The chemical problem at this site is that aromatic and aliphatic side chains sit close to arginines and other polar groups, so a binder has to cover greasy surface without stranding a charge. The target is a PDC sensor domain-containing protein from an unclassified Pseudomonas, and the binder is a nanobody. All structures and binding effects here are computed, not observed.

Target sequence: GMPSQAEQHLRQFLHRDARIELIYLVDAQGIQVSENLFAADLADQTRESAKGRNWAARPWFQKARDSGRCHITPVYRSAATDAFCFTLSVPVLDERGQTRYVIGVDVRLSALLDQTTDWREALQVPLSRAGRA

Starting nanobody: EVQLQESGGGLVQAGGSLRLSCAASGRLTDDRVMGWFRQAPGKEREFVAEIRLIGGRTYYADSVKGRFTISRDNAKNTVYLQMNSLKPEDTAVYYCAAENEYSPLASYWGQGTQVTVSS

Co-folded model of the target and the binder:
Amino acid sequence: GMPSQAEQHLRQFLHRDARIELIYLVDAQGIQVSENLFAADLADQTRESAKGRNWAARPWFQKARDSGRCHITPVYRSAATDAFCFTLSVPVLDERGQTRYVIGVDVRLSALLDQTTDWREALQVPLSRAGRA
Amino acid sequence: EVQLQESGGGLVQAGGSLRLSCAASGRLTDDRVMGWFRQAPGKEREFVAEIRLIGGRTYYADSVKGRFTISRDNAKNTVYLQMNSLKPEDTAVYYCAAENEYSPLASYWGQGTQVTVSS
């Protein structure tokens, strides 16, 4: 089905970008429809299934869903790595511009600093594939 | 370092009530959401209720709305789950969790307390 197919594509994206800790897919109502997809170096840790969790009350979901634009959280300490990270929320819009899904992406701050990328753009300006003008 | 300890579980007849407590030891600086989850035998752990420690806003799973109330004691580092009109379907191990509102992952889990509702 759609979530399984989307999970495969998100795993490929995760594999290409060492900055990413975790990716997850959430529907328009705030229900997580994928498992948490962890980076390979985190895959051997026991984790609770997140499929079916209701995220409707959380700012990282609400702000992306409501604006139709990417949202970046403040920096926080990751429960997975105990290092600093942030969450990038990427809305996926339908033909009428309404949010159909939100993709959550947890990004390692240390990976960005190590690679001398344009971290200013990544950290301070919303990243928005769907909301880009 | 934070440790969460649940208490108040037990055996109760259907229609009865129980109050669960979750005491947090240590400092919760970044984990501003506390909540309850439950896991019945053979099932996935499921969300029950949460409370934001700033502002006190609450949120409930549909299956418990109107029967369960989450609250906190501002003077104690403790969160409560008042469970009324209990049903056999509420039988589970109940876990307390503390979460950062920006994270899809809980930072801390308690060890769980058993609630058994007999018919």

Numbering is sequential along each chain, with no antibody scheme. Substitutions are always in the binder, and each step is made from and compared with the best design so far.

## Step 1: positions 50, 52 and 102

The substitutions are p.Glu50Tyr and p.Arg52Trp in CDR2 and p.Tyr102His in CDR3. Glu50 forms a salt bridge with target Arg58, Arg52 hydrogen-bonds to the target's Ala57 backbone, and Tyr102 packs against target Thr73, Pro74 and Tyr76.

Honestly, this mutant looks like a step backward in the prediction. Tyr50 hydrogen-bonds to target Arg58, Trp52 only grazes the surface, and His102 gains backbone hydrogen bonds but loses target Pro74. The new hydrogen bonds may not repay the lost charge pair and packing.

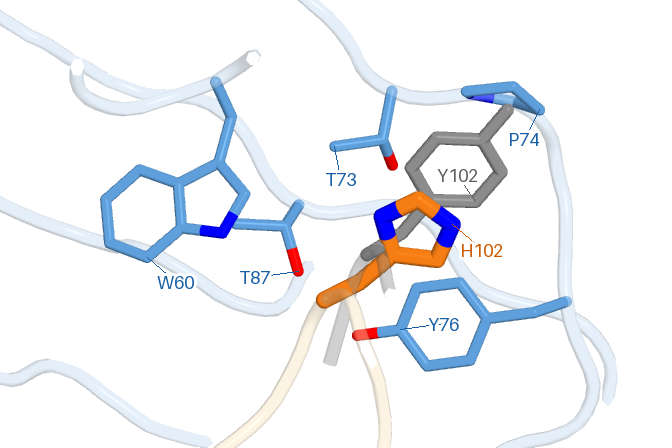
p.Tyr102His near target Thr73, Pro74 and Tyr76, with the old side chain gray, the new one orange and target residues blue. Here and below, any dashes link polar atoms that lie close in one sampled model; the discussion ignores those that don't recur across predictions.

## Step 2: positions 32, 99 and 104

Next come p.Arg32Asn, p.Glu99Gln and p.Pro104Ile. CDR1's Arg32 has no steady contact. In CDR3, Glu99 pairs with target Arg53 and Arg58, and Pro104 lies against target Leu22, Tyr24, Trp55 and Asp106.

In this variant, the predicted interaction is strengthened, and all three carry forward. Gln99 hydrogen-bonds to target Arg58, Asn32 stays uninvolved, and Ile104 trades target Asp106 for Trp60. A branched hydrocarbon plausibly fills this aromatic pocket better, though its share of the gain is not isolated.

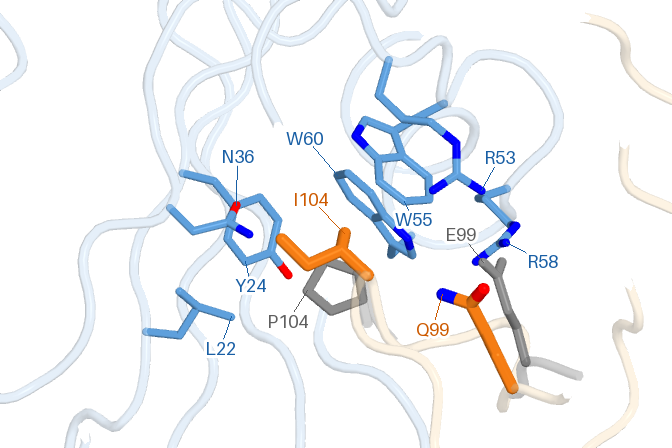
p.Pro104Ile and p.Glu99Gln with target Tyr24, Trp55, Arg58 and Trp60.

## Step 3: positions 34, 101 and 106

This step combines p.Met34Val, p.Glu101Ile and p.Ala106Pro. Met34 has no steady contact, Glu101 rests on target Pro59 and bonds to Arg58 through the backbone, and Ala106 brushes target Glu48 and Ala79.

Here is the call: predicted binding is about flat, so nothing is kept. The new residues repeat the old contacts, probably because a backbone bond asks little of the side chain.

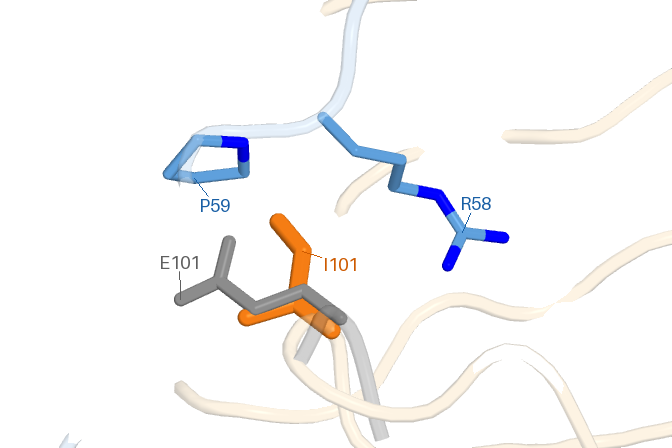
p.Glu101Ile beside target Arg58 and Pro59.

## Step 4: positions 33, 102 and 105

Now take p.Val33Ile, p.Tyr102Leu and p.Leu105Val. Val33 touches target Arg58, Tyr102 spans target Pro59, Thr73, Pro74 and Tyr76, and Leu105 meets target Leu22, Phe38, Ala79 and Ala80.

Modelled binding is greatly diminished, with no reliable pose. Shrinking two CDR3 packing residues together may leave too much surface uncovered.

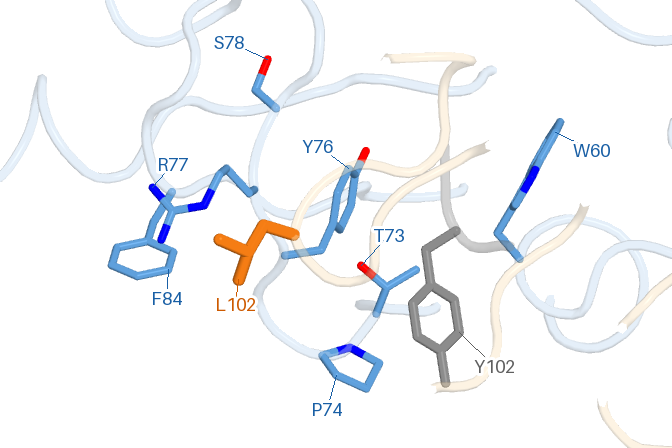
p.Tyr102Leu overlaid on the earlier pose, near target Thr73, Pro74 and Tyr76.

## Step 5: positions 102, 103 and 105

The set is p.Tyr102Phe, p.Ser103Lys and p.Leu105Met. Tyr102 and Ser103 both contact target Tyr76, Ser103 has a backbone bond to target Arg58, and Leu105 covers target Leu22 and Phe38.

This mutant looks like a big predicted step backward, with no dependable placement. Lysine may crowd the loop, but the lost hydroxyl or the flexible methionine could also be responsible.

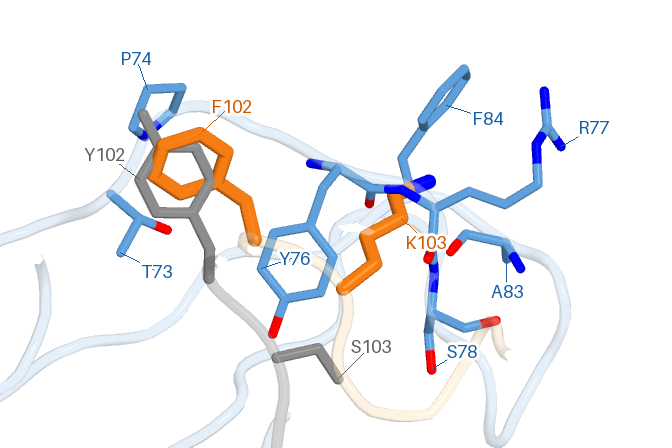
p.Tyr102Phe and p.Ser103Lys overlaid on the earlier pose, near target Pro74 and Tyr76.

## Step 6: positions 59, 101 and 104

Here we have p.Tyr59Trp, p.Glu101Lys and p.Ile104Leu. CDR2's Tyr59 lies along target Asn54, Ala56 and Ala57, Glu101 adjoins target Arg58, and Ile104 occupies the aromatic pocket.

The computed interaction is severely weakened, and the binding mode is unresolved. Lysine near an arginine could be repulsive, and the other two alter the shape of existing contacts.

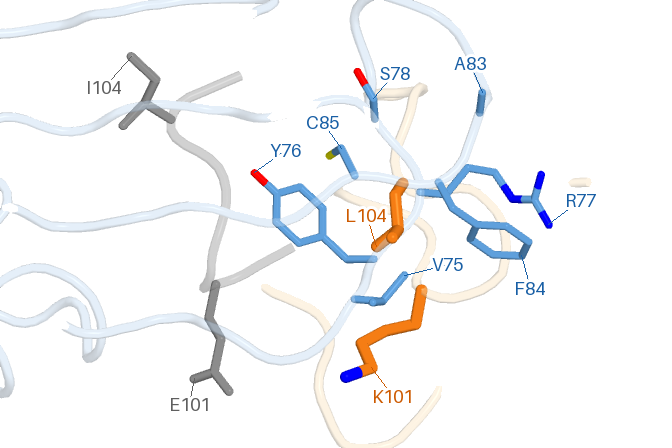
p.Ile104Leu and p.Glu101Lys overlaid on the earlier pose, near target Tyr76 and Phe84.

## Step 7: positions 34, 57 and 101

This time p.Met34Val and p.Glu101Ile come with p.Arg57Ser. Met34 lacks a steady contact, Glu101 sits on target Pro59, and CDR2's Arg57 skims target Ala57 and Gln62.

The call is that predicted binding is far down, without a credible pose. The contacts don't explain it, since step 3 tolerates the first two substitutions and Arg57 contributes little.

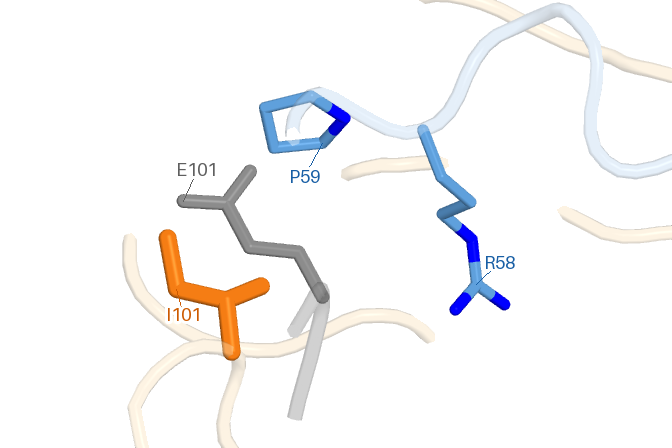
p.Glu101Ile overlaid on the earlier pose, beside target Arg58 and Pro59.

## Step 8: positions 101, 102 and 105

Consider p.Glu101Met, p.Tyr102Gln and p.Leu105Met. Glu101 and Tyr102 share target Pro59, Tyr102 extends to target Tyr76, and Leu105 touches target Leu22 and Phe38.

Expected binding is sharply diminished, and no clear pose emerges. Replacing a flat ring with a flexible amide is one likely cost.

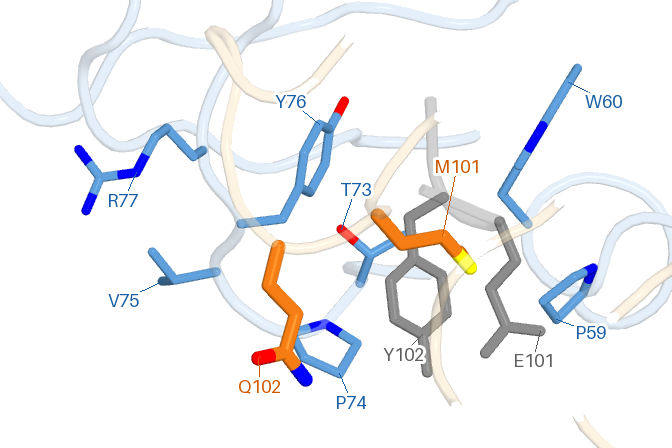
p.Glu101Met and p.Tyr102Gln overlaid on the earlier pose, near target Pro59, Pro74 and Tyr76.

## Step 9: positions 103, 104 and 107

These are p.Ser103Glu, p.Ile104Met and p.Ser107Pro. Ser103 lies against target Tyr76, Ile104 fills the pocket, and Ser107 just reaches target Ala79.

Honestly, the prediction is much worse, with no trustworthy complex. A larger, charged side chain beside the pocket and a proline constraining the backbone could each disturb CDR3.

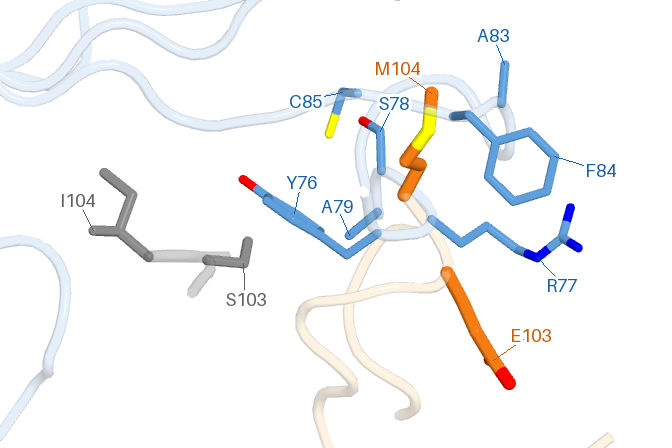
p.Ile104Met and p.Ser103Glu overlaid on the earlier pose, near target Tyr76 and Ala79.

## Step 10: positions 50, 59 and 107

Next are p.Glu50Phe, p.Tyr59Arg and p.Ser107Phe. Glu50 now bridges target Arg53 and Arg58, Tyr59 covers target Asn54 and Ala57, and Ser107 is peripheral.

The modelled interaction is heavily weakened, leaving the placement uncertain. Removing an acid and adding a base near the target's arginines is probably poor electrostatics.

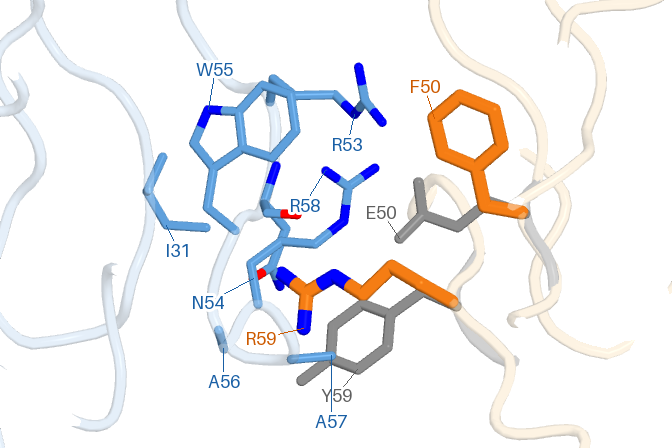
p.Glu50Phe and p.Tyr59Arg overlaid on the earlier pose, near target Arg53, Asn54 and Arg58.

## Step 11: positions 99, 104 and 107

The substitutions are p.Gln99Asn, p.Ile104Val and p.Ser107Asp. Gln99 hydrogen-bonds to target Arg58, Ile104 sits among the pocket aromatics, and Ser107 grazes target Ala79.

Predicted binding is way down, and the nanobody docks differently. Asn99 meets target Leu112, and Val104 meets target Ile72, Phe86 and Leu113. Shorter side chains may hold the original site less well.

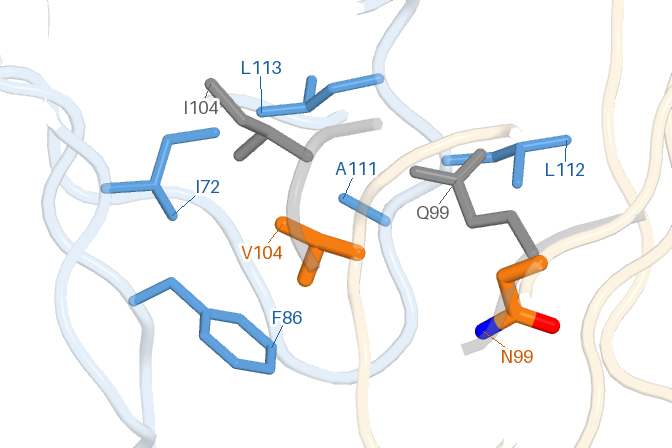
p.Ile104Val and p.Gln99Asn near target Ile72, Phe86, Leu112 and Leu113, with the old binder overlaid on the new pose.

## Step 12: positions 50, 52 and 100

This set is p.Glu50Thr, p.Arg52Lys and p.Asn100Pro. Glu50 pairs with target Arg53 and Arg58, Arg52 now only brushes target Ala57 and Pro59, and Asn100 contacts target Tyr76.

Computed binding is strongly diminished, with no convincing pose. Threonine cannot form the salt bridges, and proline may distort CDR3.

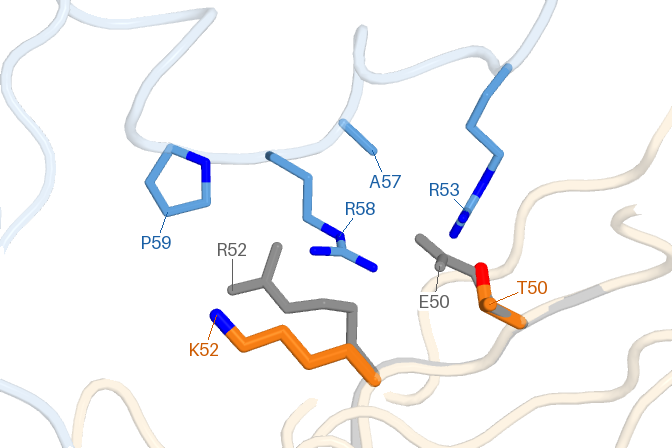
p.Glu50Thr and p.Arg52Lys overlaid on the earlier pose, near target Arg53, Ala57 and Arg58.

## Step 13: positions 52, 101 and 106

Here p.Arg52Ala joins p.Glu101Ile and p.Ala106Pro. Arg52 skims target Ala57 and Pro59, Glu101 contacts target Arg58 and Pro59, and Ala106 is marginal.

This mutant looks like a predicted improvement, and all three are kept. Ala52 has no steady contact, Ile101 and Pro106 repeat their predecessors' contacts, and Gln99 loses its hydrogen bond. Step 3 differs only in changing Met34 instead of Arg52, so dropping a positive charge near target Arg58 may help, or Val34 may have masked a gain.

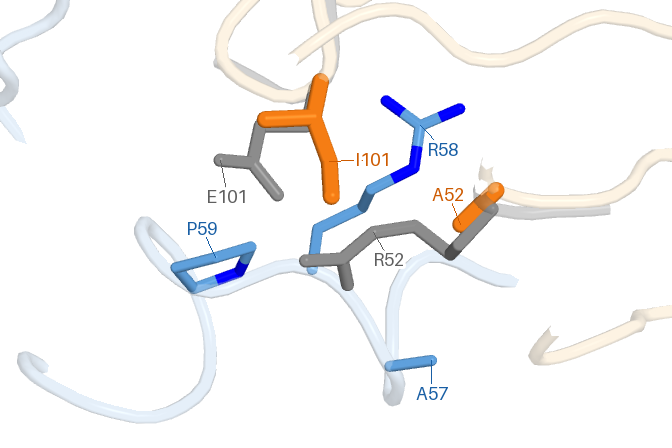
p.Glu101Ile and p.Arg52Ala with target Ala57, Arg58 and Pro59.

## Step 14: positions 50, 102 and 104

Now come p.Glu50Gln, p.Tyr102Trp and p.Ile104Val. Glu50 bridges target Arg53 and Arg58, Tyr102 has its ring packing and a backbone bond to target Thr87, and Ile104 fills the pocket.

In this variant, the predicted interaction is weakened. Gln50 retains just a hydrogen bond to target Arg58, Trp102 packs similarly but loses target Thr87, and Val104 no longer reaches target Leu22. Any of these losses could matter.

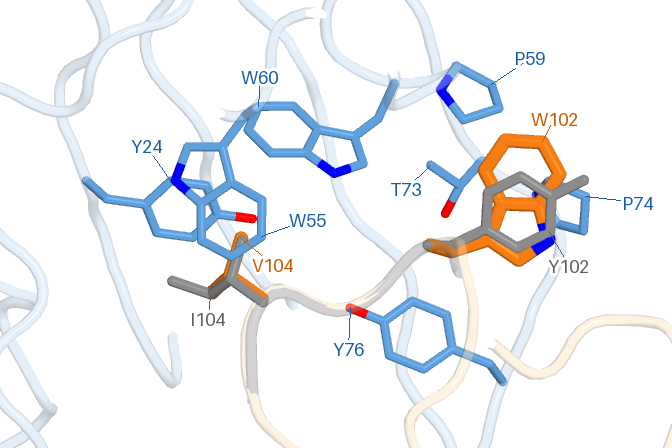
p.Tyr102Trp and p.Ile104Val with target Tyr24, Trp55, Trp60 and Tyr76.

## Step 15: positions 57, 101 and 103

Take p.Arg57Asn, p.Ile101Tyr and p.Ser103Arg. Arg57 grazes target Ala57, Ile101 rests on target Pro59, and Ser103 contacts target Arg58 and Tyr76.

Here is the call: modelled binding is down. Asn57 has no steady contact, Tyr101 adds packing on target Arg58, and Arg103 forms salt bridges with target Glu21 and Asp106, while Tyr102 loses target Pro59. The cost of accommodating and desolvating bulkier groups may outweigh the new contacts.

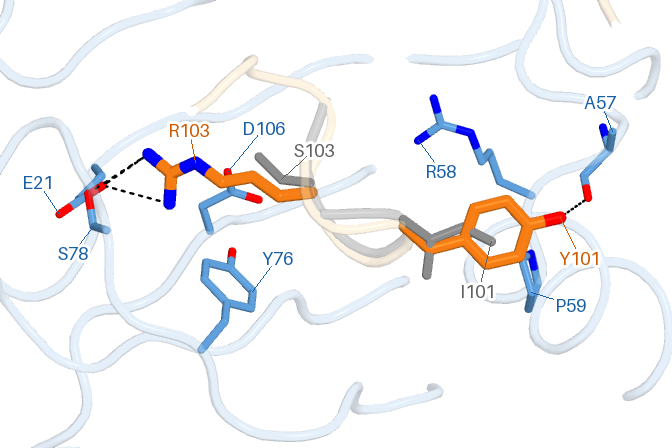
p.Ser103Arg and p.Ile101Tyr with target Glu21, Arg58, Pro59 and Asp106.

## Step 16: positions 29, 55 and 57

The substitutions are p.Thr29Leu in CDR1 and p.Gly55Asp and p.Arg57Ser in CDR2. Only Arg57 touches the target, lightly, at Ala57.

Predicted binding is enhanced, and all three are kept. None of the new residues makes a steady contact, though framework Glu44 and Trp109 pick up target Ser49 and Arg47, respectively. A less positive CDR2 may suit this arginine-rich surface, but p.Arg57Ser also appears in step 7, so it is no guarantee.

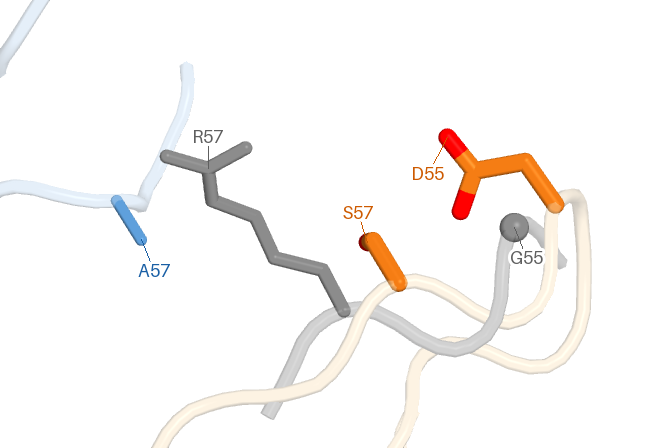
p.Arg57Ser and p.Gly55Asp with target Ala57.

## What this target wants

The best design overall combines steps 2, 13 and 16. It is predicted to bind far better than the start, with a confidently modelled interface.

Final nanobody: EVQLQESGGGLVQAGGSLRLSCAASGRLLDDNVMGWFRQAPGKEREFVAEIALIDGSTYYADSVKGRFTISRDNAKNTVYLQMNSLKPEDTAVYYCAAQNIYSILPSYWGQGTQVTVSS

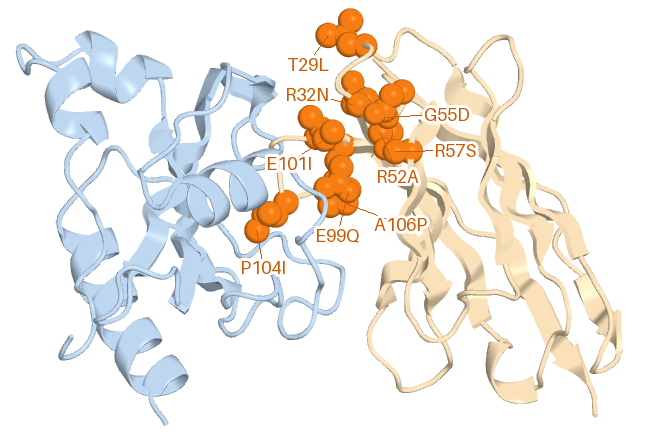
The final complex, with the target pale blue, the binder pale orange and side chains that differ from the start as orange spheres.

The predictions favor a largely hydrophobic CDR3 tip: Tyr102 across target Pro59, Thr73, Pro74 and Tyr76, Ile104 among target Leu22, Tyr24, Trp55 and Trp60, and Leu105 against target Leu22 and Phe38. Binder position 103 is best left small. Position 101 accepts glutamate or isoleucine, both preserving the backbone bond to target Arg58.

Beside that, they favor an acid at binder position 50 for target Arg53 and Arg58, Tyr59 along target Asn54 and Ala57, and small neutral residues at binder positions 52 and 57. Framework Phe37 and Phe47 cover target Arg53.

They disfavor neutralizing binder Glu50, putting long charged residues at 103, and replacing Tyr102, Ile104 or Leu105, even conservatively. Because every substitution is tested in company, these preferences remain inferences from combinations.